Researcher: The target is a Cro/CI family transcriptional regulator from the Pseudomonas syringae group, or possibly one domain of it: MQNFGERLIEERRKSALSQSEFAAMGGVRANAQANYEMGKRKPKLDYLAAIAKGGVDVLYVVTGQHVPVSSTGLNVREVEVIQDFRKLNDGDQRAVERISSSLPKHGPVPTRPALSNHVSENSSLI

The starting design is a 64-residue minibinder: MSEERKEELRRIVREKLREFAERSDFFDSRREAERFPATMYQAALILIDAGNEEKLFALFDDDD

Here is the predicted structure of the unmutated complex.
Amino acid sequence: MQNFGERLIEERRKSALSQSEFAAMGGVRANAQANYEMGKRKPKLDYLAAIAKGGVDVLYVVTGQHVPVSSTGLNVREVEVIQDFRKLNDGDQRAVERISSSLPKHGPVPTRPALSNHVSENSSLI
Amino acid sequence: MSEERKEELRRIVREKLREFAERSDFFDSRREAERFPATMYQAALILIDAGNEEKLFALFDDDD
């Protein structure tokens, strides 16, 4: 059974960073990083966000599962929509698909014209 | 774990991730600000579907 500390070590080796360098990427001191890797402390969301910014697969660290890149390109709202869709029965899924595919492209949508006119009088200064 | 409990946990996690994203000046771009919460939500959904409440709360409850 592989734990998050072992998966964290795997991700560090992929990064080719030392333990202290990886800790700095995560915004923590080397002793905190060592404790995470030993499984003595759980990492917090701030740490996970920092290493994810550095390219670490935090989904893998947390869950032990990799997801295809196409799946990881979704935002929270999109993930939720997909999960809700998967719970629908077949008939309701078909209904949602018909709605989604039939949403019309309306004629030219009036962009926010004169409301943003305050923008046009200013933008020429640069 | 019941479907009602799973839905409650999804709601809790969404709120915690929204709060995290709002308080954090960590993200340098809108793409990063969207990607990390979505990644953690996917992780939470996996844990919820597996019935692993203990690991879920370890991620999203700060032990002050």
């Amino acid at each position: 059974m592989q734990n998050f500390g072992e998966r964290l070590i795997e991700e560090r080796r992929k990064s080719a960073l030392s333990q202290s360098e990886f800790a700095a990427m995560g915004g923590v001191r080397a002793n905190a990083q060592a404790n995470y890797e030993m499984g003595k402390r759980k990492p917090k969301l701030d740490y996970l966000a920092a290493i994810a910014k550095g390219g670490v697969d935090v989904l893998y660290v947390v869950t032990g599962q990799h997801v295809p890149v196409s799946s990881t390109g979704l935002n929270v709202r999109e993930v939720e929509v997909i999960q809700d869709f998967r719970k629908l029965n077949d008939g309701d899924q078909r209904a949602v698909e018909r709605i989604s595919s039939s949403l019309p492209k309306h004629g030219p949508v009036p962009t926010r014209p004169a409301l943003s006119n305050h923008v046009s009088e200013n933008s020429s200064l640069i | 774990m019941s479907e009602e409990r799973k839905e409650e946990l999804r709601r809790i996690v969404r709120e915690k991730l929204r709060e995290f994203a709002e308080r954090s000046d960590f993200f340098d771009s809108r793409r990063e600000a969207e990607r990390f919460p979505a990644t953690m939500y996917q992780a939470a959904l996996i844990l919820i579907d597996a019935g692993n409440e203990e690991k879920l709360f370890a991620l999203f409850d700060d032990d002050d």

How does it sit?

Modeller: Every structure and binding outcome here is a computed prediction, not a measurement. The binder's second helix lies across a largely hydrophobic surface, with F36 and M40 against target L45 and L48, T39 against target L59, and Y41 against target V76, V79 and E80. From the third helix, L59 meets target V62 and F60 meets target L45. Binder E7, R14, R23 and D28 form salt bridges with target K87, E80, D46 and K53, respectively. Each variant is built on, and compared with, the incumbent, the best design up to that point.

Researcher: Does F26I do anything to binding at all?

Modeller: Yes, it is predicted to strengthen it. Like the phenylalanine, this loop isoleucine rests against target A49 and A50, and its backbone now hydrogen bonds to target K53. A smaller side chain may let the loop settle closer to the alanines. F26I is carried forward.

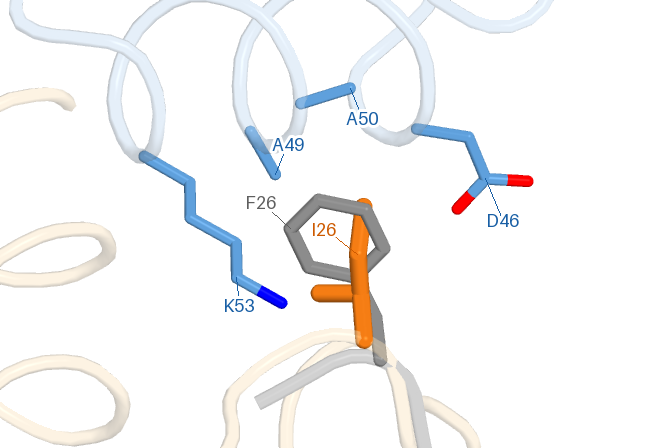
F26I near target A49, A50 and K53, with the old side chain gray, the new one orange and target residues blue. These views use one predicted model apiece and draw its polar contacts as dashes; some don't hold up in repeat predictions, and the text doesn't count them.

Researcher: How does binding shift, if at all, with T39I+L59I?

Modeller: It shifts upward in the prediction. The partners stay the same: binder position 39 meets target L59, and binder position 59 meets target V62. Isoleucines may fit these greasy spots more snugly, though the credit cannot be divided. Both join the incumbent.

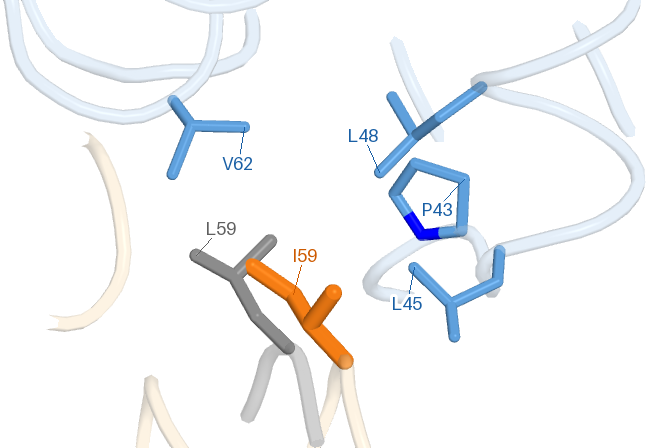
L59I beside target P43, L45, L48 and V62.

Researcher: Would R35S bind more weakly than the incumbent, or more strongly?

Modeller: More weakly, according to the model. In the second helix, R35 only grazes target T72, G73 and L74, and serine makes no lasting contact. Binder R14 also loses its bridge to target E80, and A38 leaves target N75, so the arginine may help steady that end of the interface.

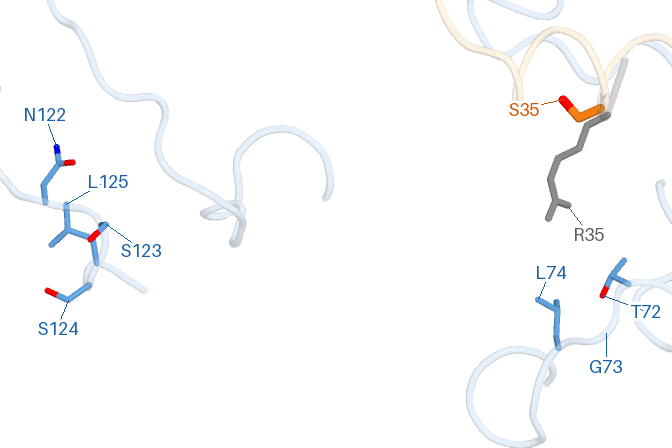
R35S near target T72, G73 and L74.

Researcher: How does R30M compare with the incumbent in affinity?

Modeller: Its predicted affinity falls far short, and the model cannot place it on the target with confidence. R30, in the second helix, has no consistent partner on the target, so the contacts do not explain this.

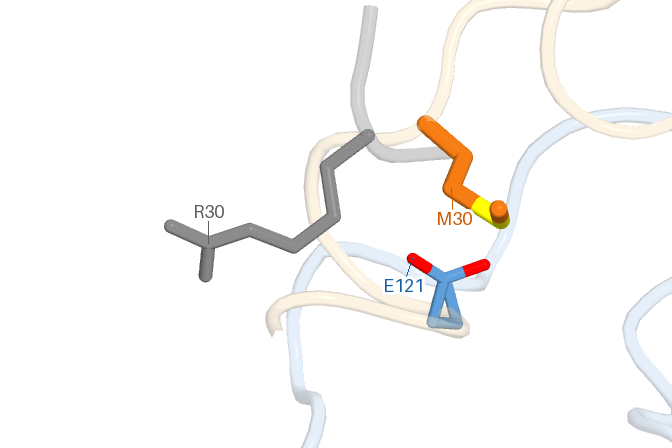
R30M near target E121, with the variant laid onto the earlier design's pose.

Researcher: Is R35A+I59M neutral as far as binding goes?

Modeller: No, it is predicted to be highly detrimental. Methionine still reaches target V62, but alanine gives up the light contact with target T72 to L74, and the binder shifts. The links to target E80 and N75 vanish as they do with R35S, which points to the missing arginine, though methionine may add to the damage.

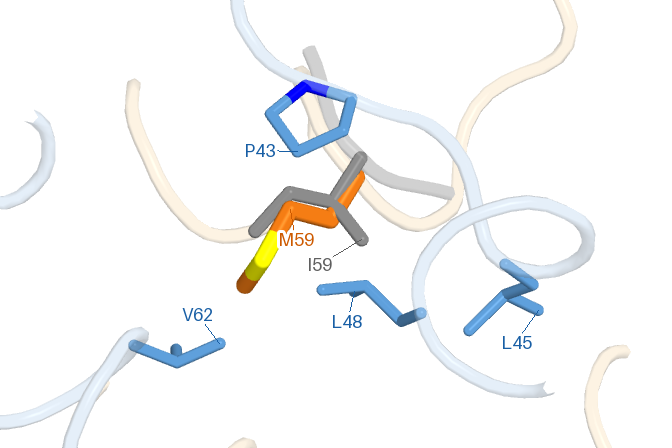
I59M beside target P43, L45, L48 and V62.

Researcher: Does I39T+Q42R improve binding over the incumbent?

Modeller: No, predicted binding declines. Threonine stays against target L59, while its second-helix neighbour at 42 moves from target V79 to L59. The pose changes: binder R14 loses target E80, and E32 replaces F27 against target K53. A long, charged arginine may be awkward among these hydrophobic residues.

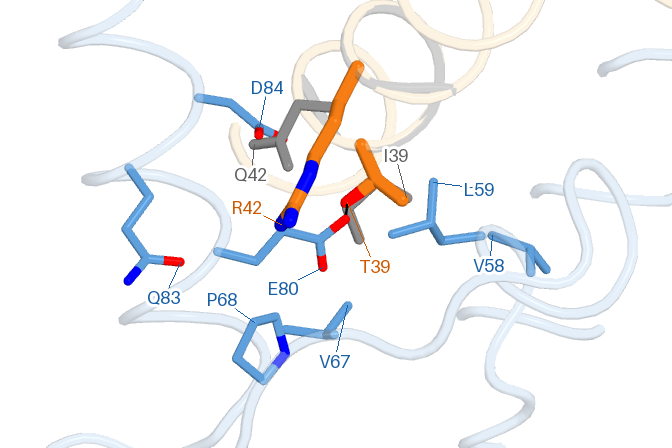
I39T+Q42R near target V58, L59 and V67, with the old binder laid onto the new pose.

Researcher: Does I59P do anything to binding?

Modeller: Yes, it is predicted to weaken it severely. I59 sits against target V62, whereas the proline variant finds no convincing placement. Proline lacks the backbone hydrogen that a helix needs, so it probably disrupts the third helix.

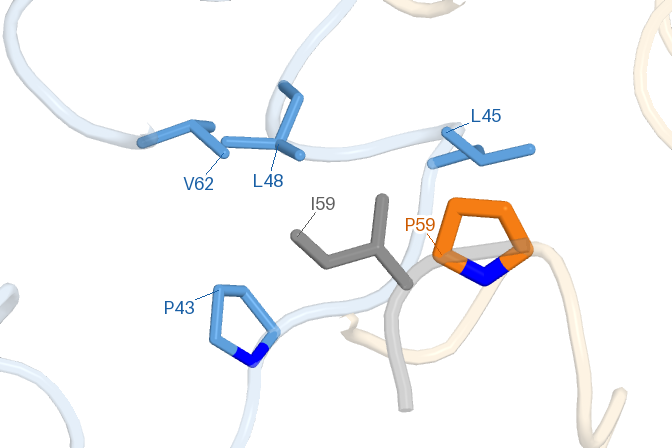
I59P beside target P43, L45, L48 and V62.

Researcher: How does binding shift with I26F+Q42R?

Modeller: The prediction shifts sharply downward. The restored phenylalanine keeps target A49 but loses A50 and the hydrogen bond to K53. Arginine leaves target V79 for a salt bridge with E78, and the repositioned binder loses R14's bridge to target E80. The new charge pair evidently does not make up for the losses.

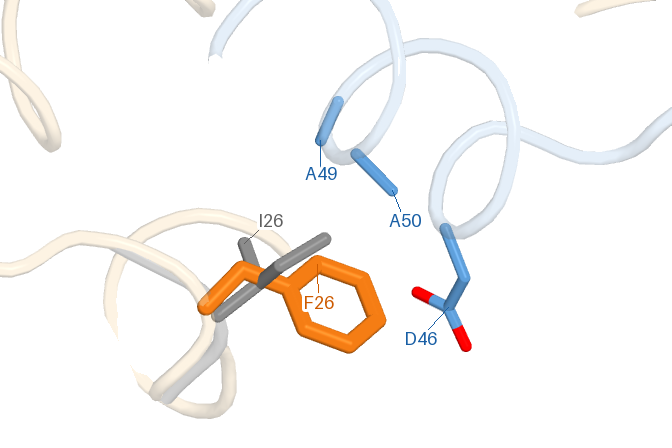
I26F near target D46, A49 and A50, with the old binder laid onto the new pose.

Researcher: Would R14K bind more weakly or more strongly?

Modeller: Probably neither; the predictions are roughly equal. Lysine keeps both the packing and the salt bridge with target E80, although binder Y41 loses its hydrogen bond to that glutamate. Either long, positive side chain seems to serve at this first-helix position. The incumbent keeps R14.

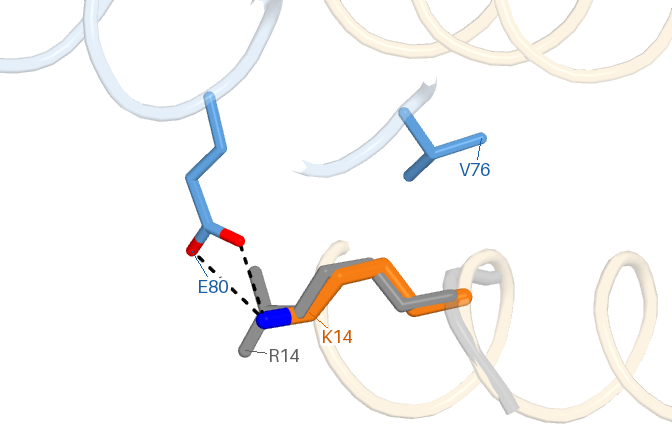
R14K beside target V76 and E80.

Researcher: How does M40L compare in affinity?

Modeller: It is predicted to fall well short of the incumbent. M40 spans target L45 and L48, but leucine reaches only L48. Binder F36 also leaves both leucines for target K53, where E32 gains a salt bridge and F27 loses contact. Methionine's flexible, unbranched chain apparently fits this central spot in a way leucine cannot.

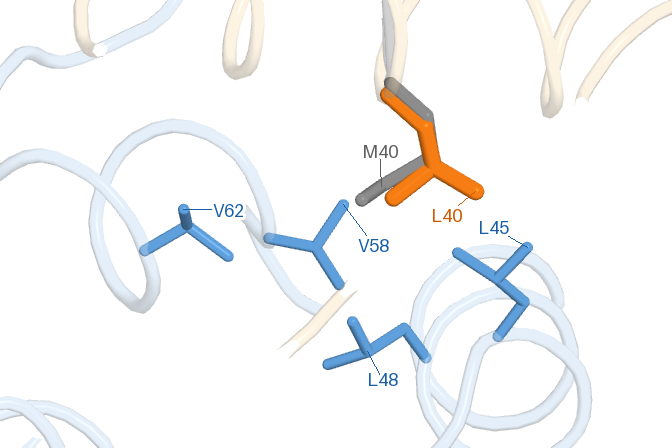
M40L among target L45, L48, V58 and V62.

Researcher: Is R31E+I39T a neutral change?

Modeller: Yes, it is computed to be about neutral, and is not adopted. Position 31 in the second helix stays clear of the target with either charge, and threonine keeps the contact with target L59. Unless the effects cancel, this suggests that L59I matters more than T39I in the earlier gain.

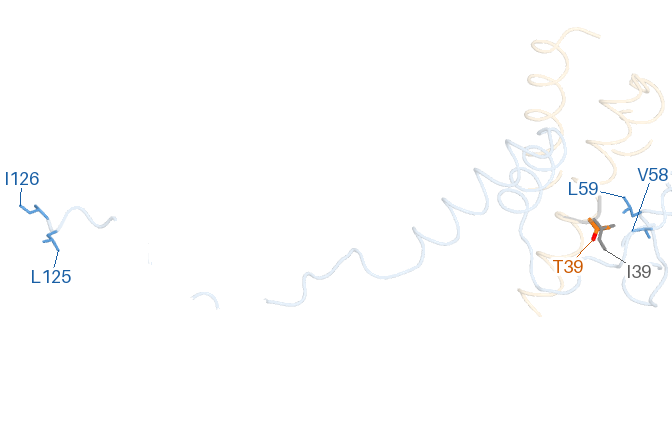
I39T near target V58 and L59.

Researcher: Does P37A improve binding?

Modeller: No, predicted binding is on a par, so the incumbent stands. The second-helix proline only brushes target V76, and alanine loses that touch. Binder I26 also slips from target A49 and A50, and F27 from K53. The contacts do not explain why this costs so little.

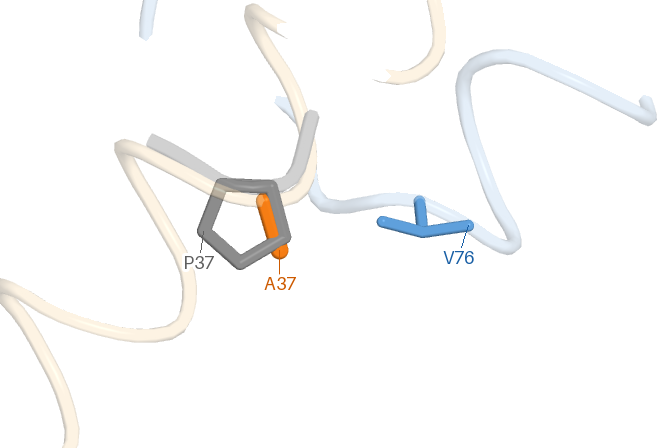
P37A near target V76.

Researcher: Does E7R+Q42R do anything to binding?

Modeller: Yes, the model has it weakening. Reversing the charge at 7, in the first helix, removes the salt bridge to target K87. Position 42 again trades target V79 for L59, and binder F27 loses target K53. Every variant with Q42R has fared worse, but always with another substitution, so its blame is unproven.

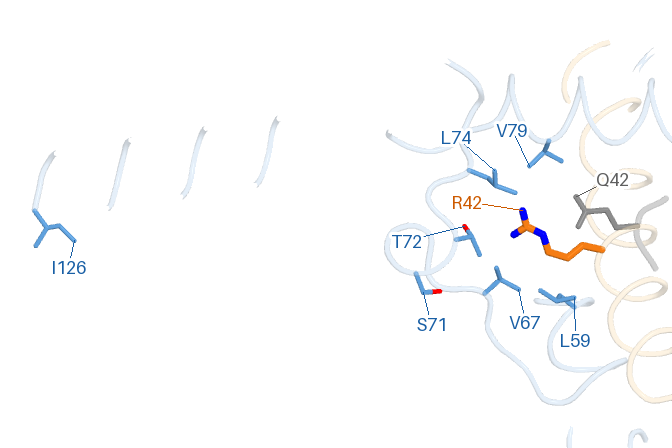
Q42R near target L59, V67 and V79.

Researcher: How does binding shift with I26F+I39Y?

Modeller: It is predicted to drop steeply. Phenylalanine trades target A50 for D46, tyrosine moves from target L59 to V58, and binder F27 loses target K53. The backbone hydrogen bond from position 26 to K53 survives, so it does not require isoleucine. The rings may simply be too bulky for these sites.

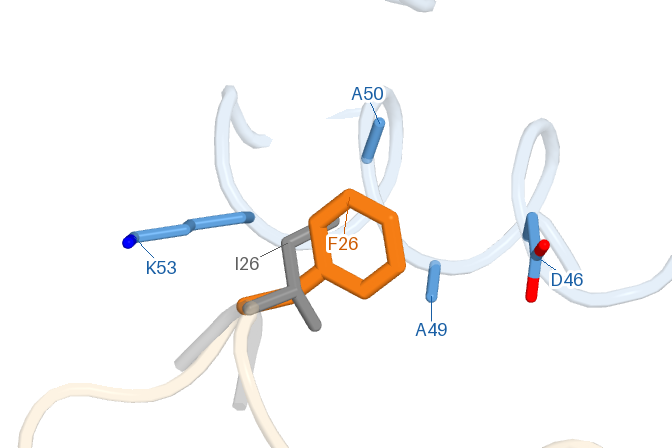
I26F beside target D46, A49, A50 and K53.

Researcher: Would D28E+K55L bind more weakly or more strongly?

Modeller: More strongly, by the prediction. In the third helix, K55 sits near the like charge of target R7, whereas leucine lies along target K42. Binder L47 gains target V62 and I59 gains target L48. Meanwhile the loop's salt bridge from position 28 to target K53 fades to a glancing contact, and binder Y41 loses its hydrogen bond to target E80. Less repulsion and more packing plausibly explain the gain, though neither substitution is isolated. Both are carried forward.

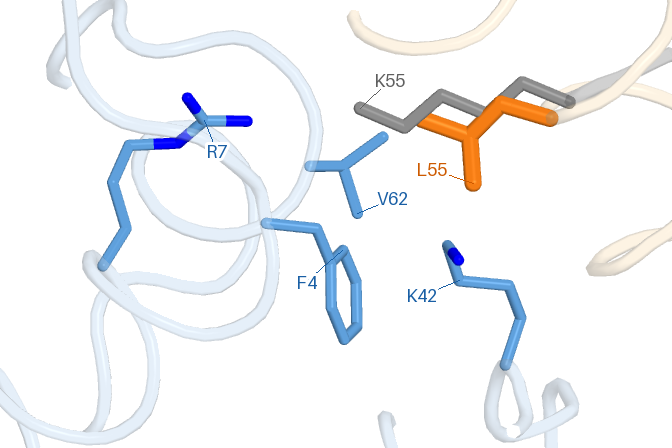
K55L near target F4, R7, K42 and V62.

Researcher: How does R10M+R14M compare with this incumbent in affinity?

Modeller: It falls short in the model. Replacing R10 in the first helix removes a positive charge near target K87, but replacing R14 forfeits the bridge to target E80 and the contact with V76. Neither methionine engages the target. Binder A38 leaves target N75 and Y41 leaves V76 and V79, losses that seem to outweigh I59's new contact with target L45.

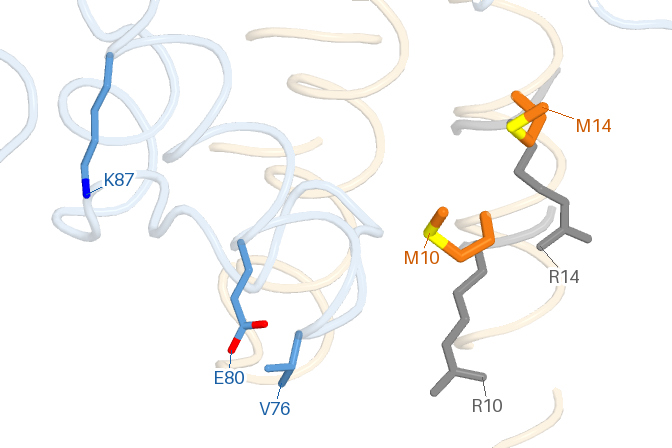
R10M+R14M near target V76, E80 and K87.

Researcher: Is R14Y neutral for binding?

Modeller: No, it is expected to be detrimental. Tyrosine keeps target V76 but loses E80, and binder I59 loses target L48. Since lysine is tolerated here, positive charge looks like the important feature at position 14.

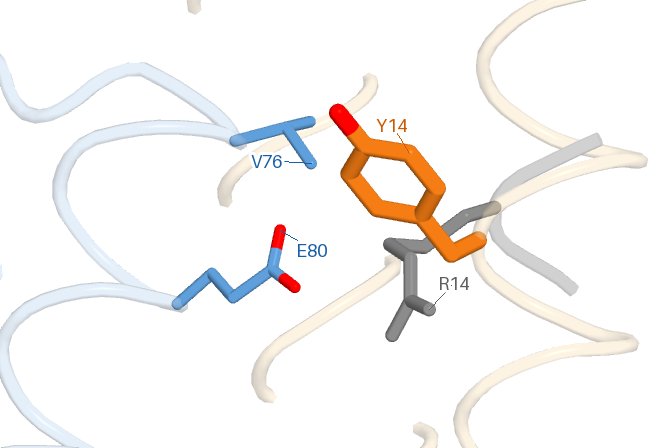
R14Y beside target V76 and E80.

Researcher: Does R23I+E28G improve binding?

Modeller: No, computed binding declines. Isoleucine cannot replace the salt bridge from first-helix R23 to target D46, and makes no stable contact. Glycine, like glutamate, only skims target K53, but binder F27 loses its hold on that lysine. The missing bridge, a floppier loop, or both could be responsible.

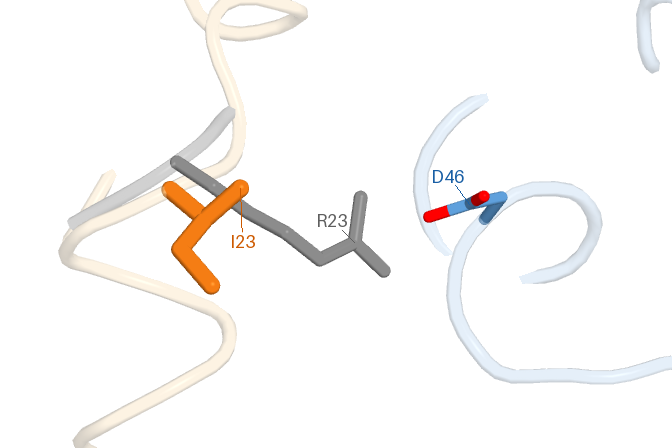
R23I near target D46.

Researcher: Does F27W+F60H do anything to binding?

Modeller: Yes, it is predicted to weaken it greatly. F27 lies against target A49 and K53, while tryptophan only grazes A49. The more polar histidine loses F60's contact with target L45. Binder I26 also leaves target A49 and A50, and L55 leaves target K42. An oversized ring in the loop and a less greasy one in the third helix could each contribute.

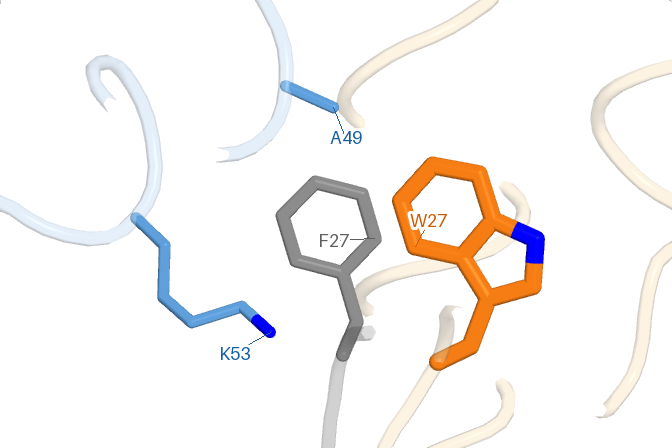
F27W near target A49 and K53.

Researcher: Which design comes out best overall?

Modeller: The one carrying F26I+D28E+T39I+K55L+L59I, which is predicted to bind far better than the start, with a confidently modelled interface. Its sequence is: MSEERKEELRRIVREKLREFAERSDIFESRREAERFPAIMYQAALILIDAGNEELLFAIFDDDD

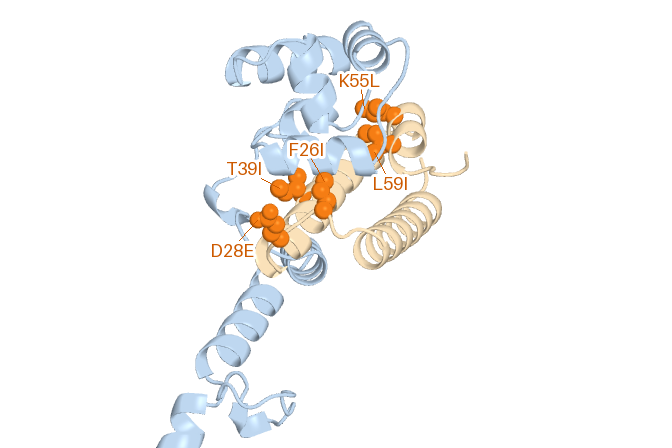
The final complex, with the target pale blue, the binder pale orange and side chains that differ from the start as orange spheres.

Researcher: What does this target want from a binder?

Modeller: The predictions favor close hydrophobic cover over target L45, L48, A49, L59 and V62, supplied by binder F20, F36, M40, I59 and F60, with isoleucine or threonine at 39. Shape matters, since even leucine is a poor replacement for M40. In the binder's loop they favor isoleucine at 26 against target A49 and A50, with F27 beside target K53.

Around that core, they favor arginine or lysine at binder position 14 for target E80 and, on evidence from paired substitutions, R23 for target D46 and leucine at 55 near target R7 and K42. Binder R30 and R35 appear worth keeping despite making little direct contact.

They argue against proline at binder position 59, uncharged residues at 14 and phenylalanine at 26. Less certainly, because these come only in pairs, they disfavor tryptophan at 27, tyrosine at 39, arginine at 42 and histidine at 60.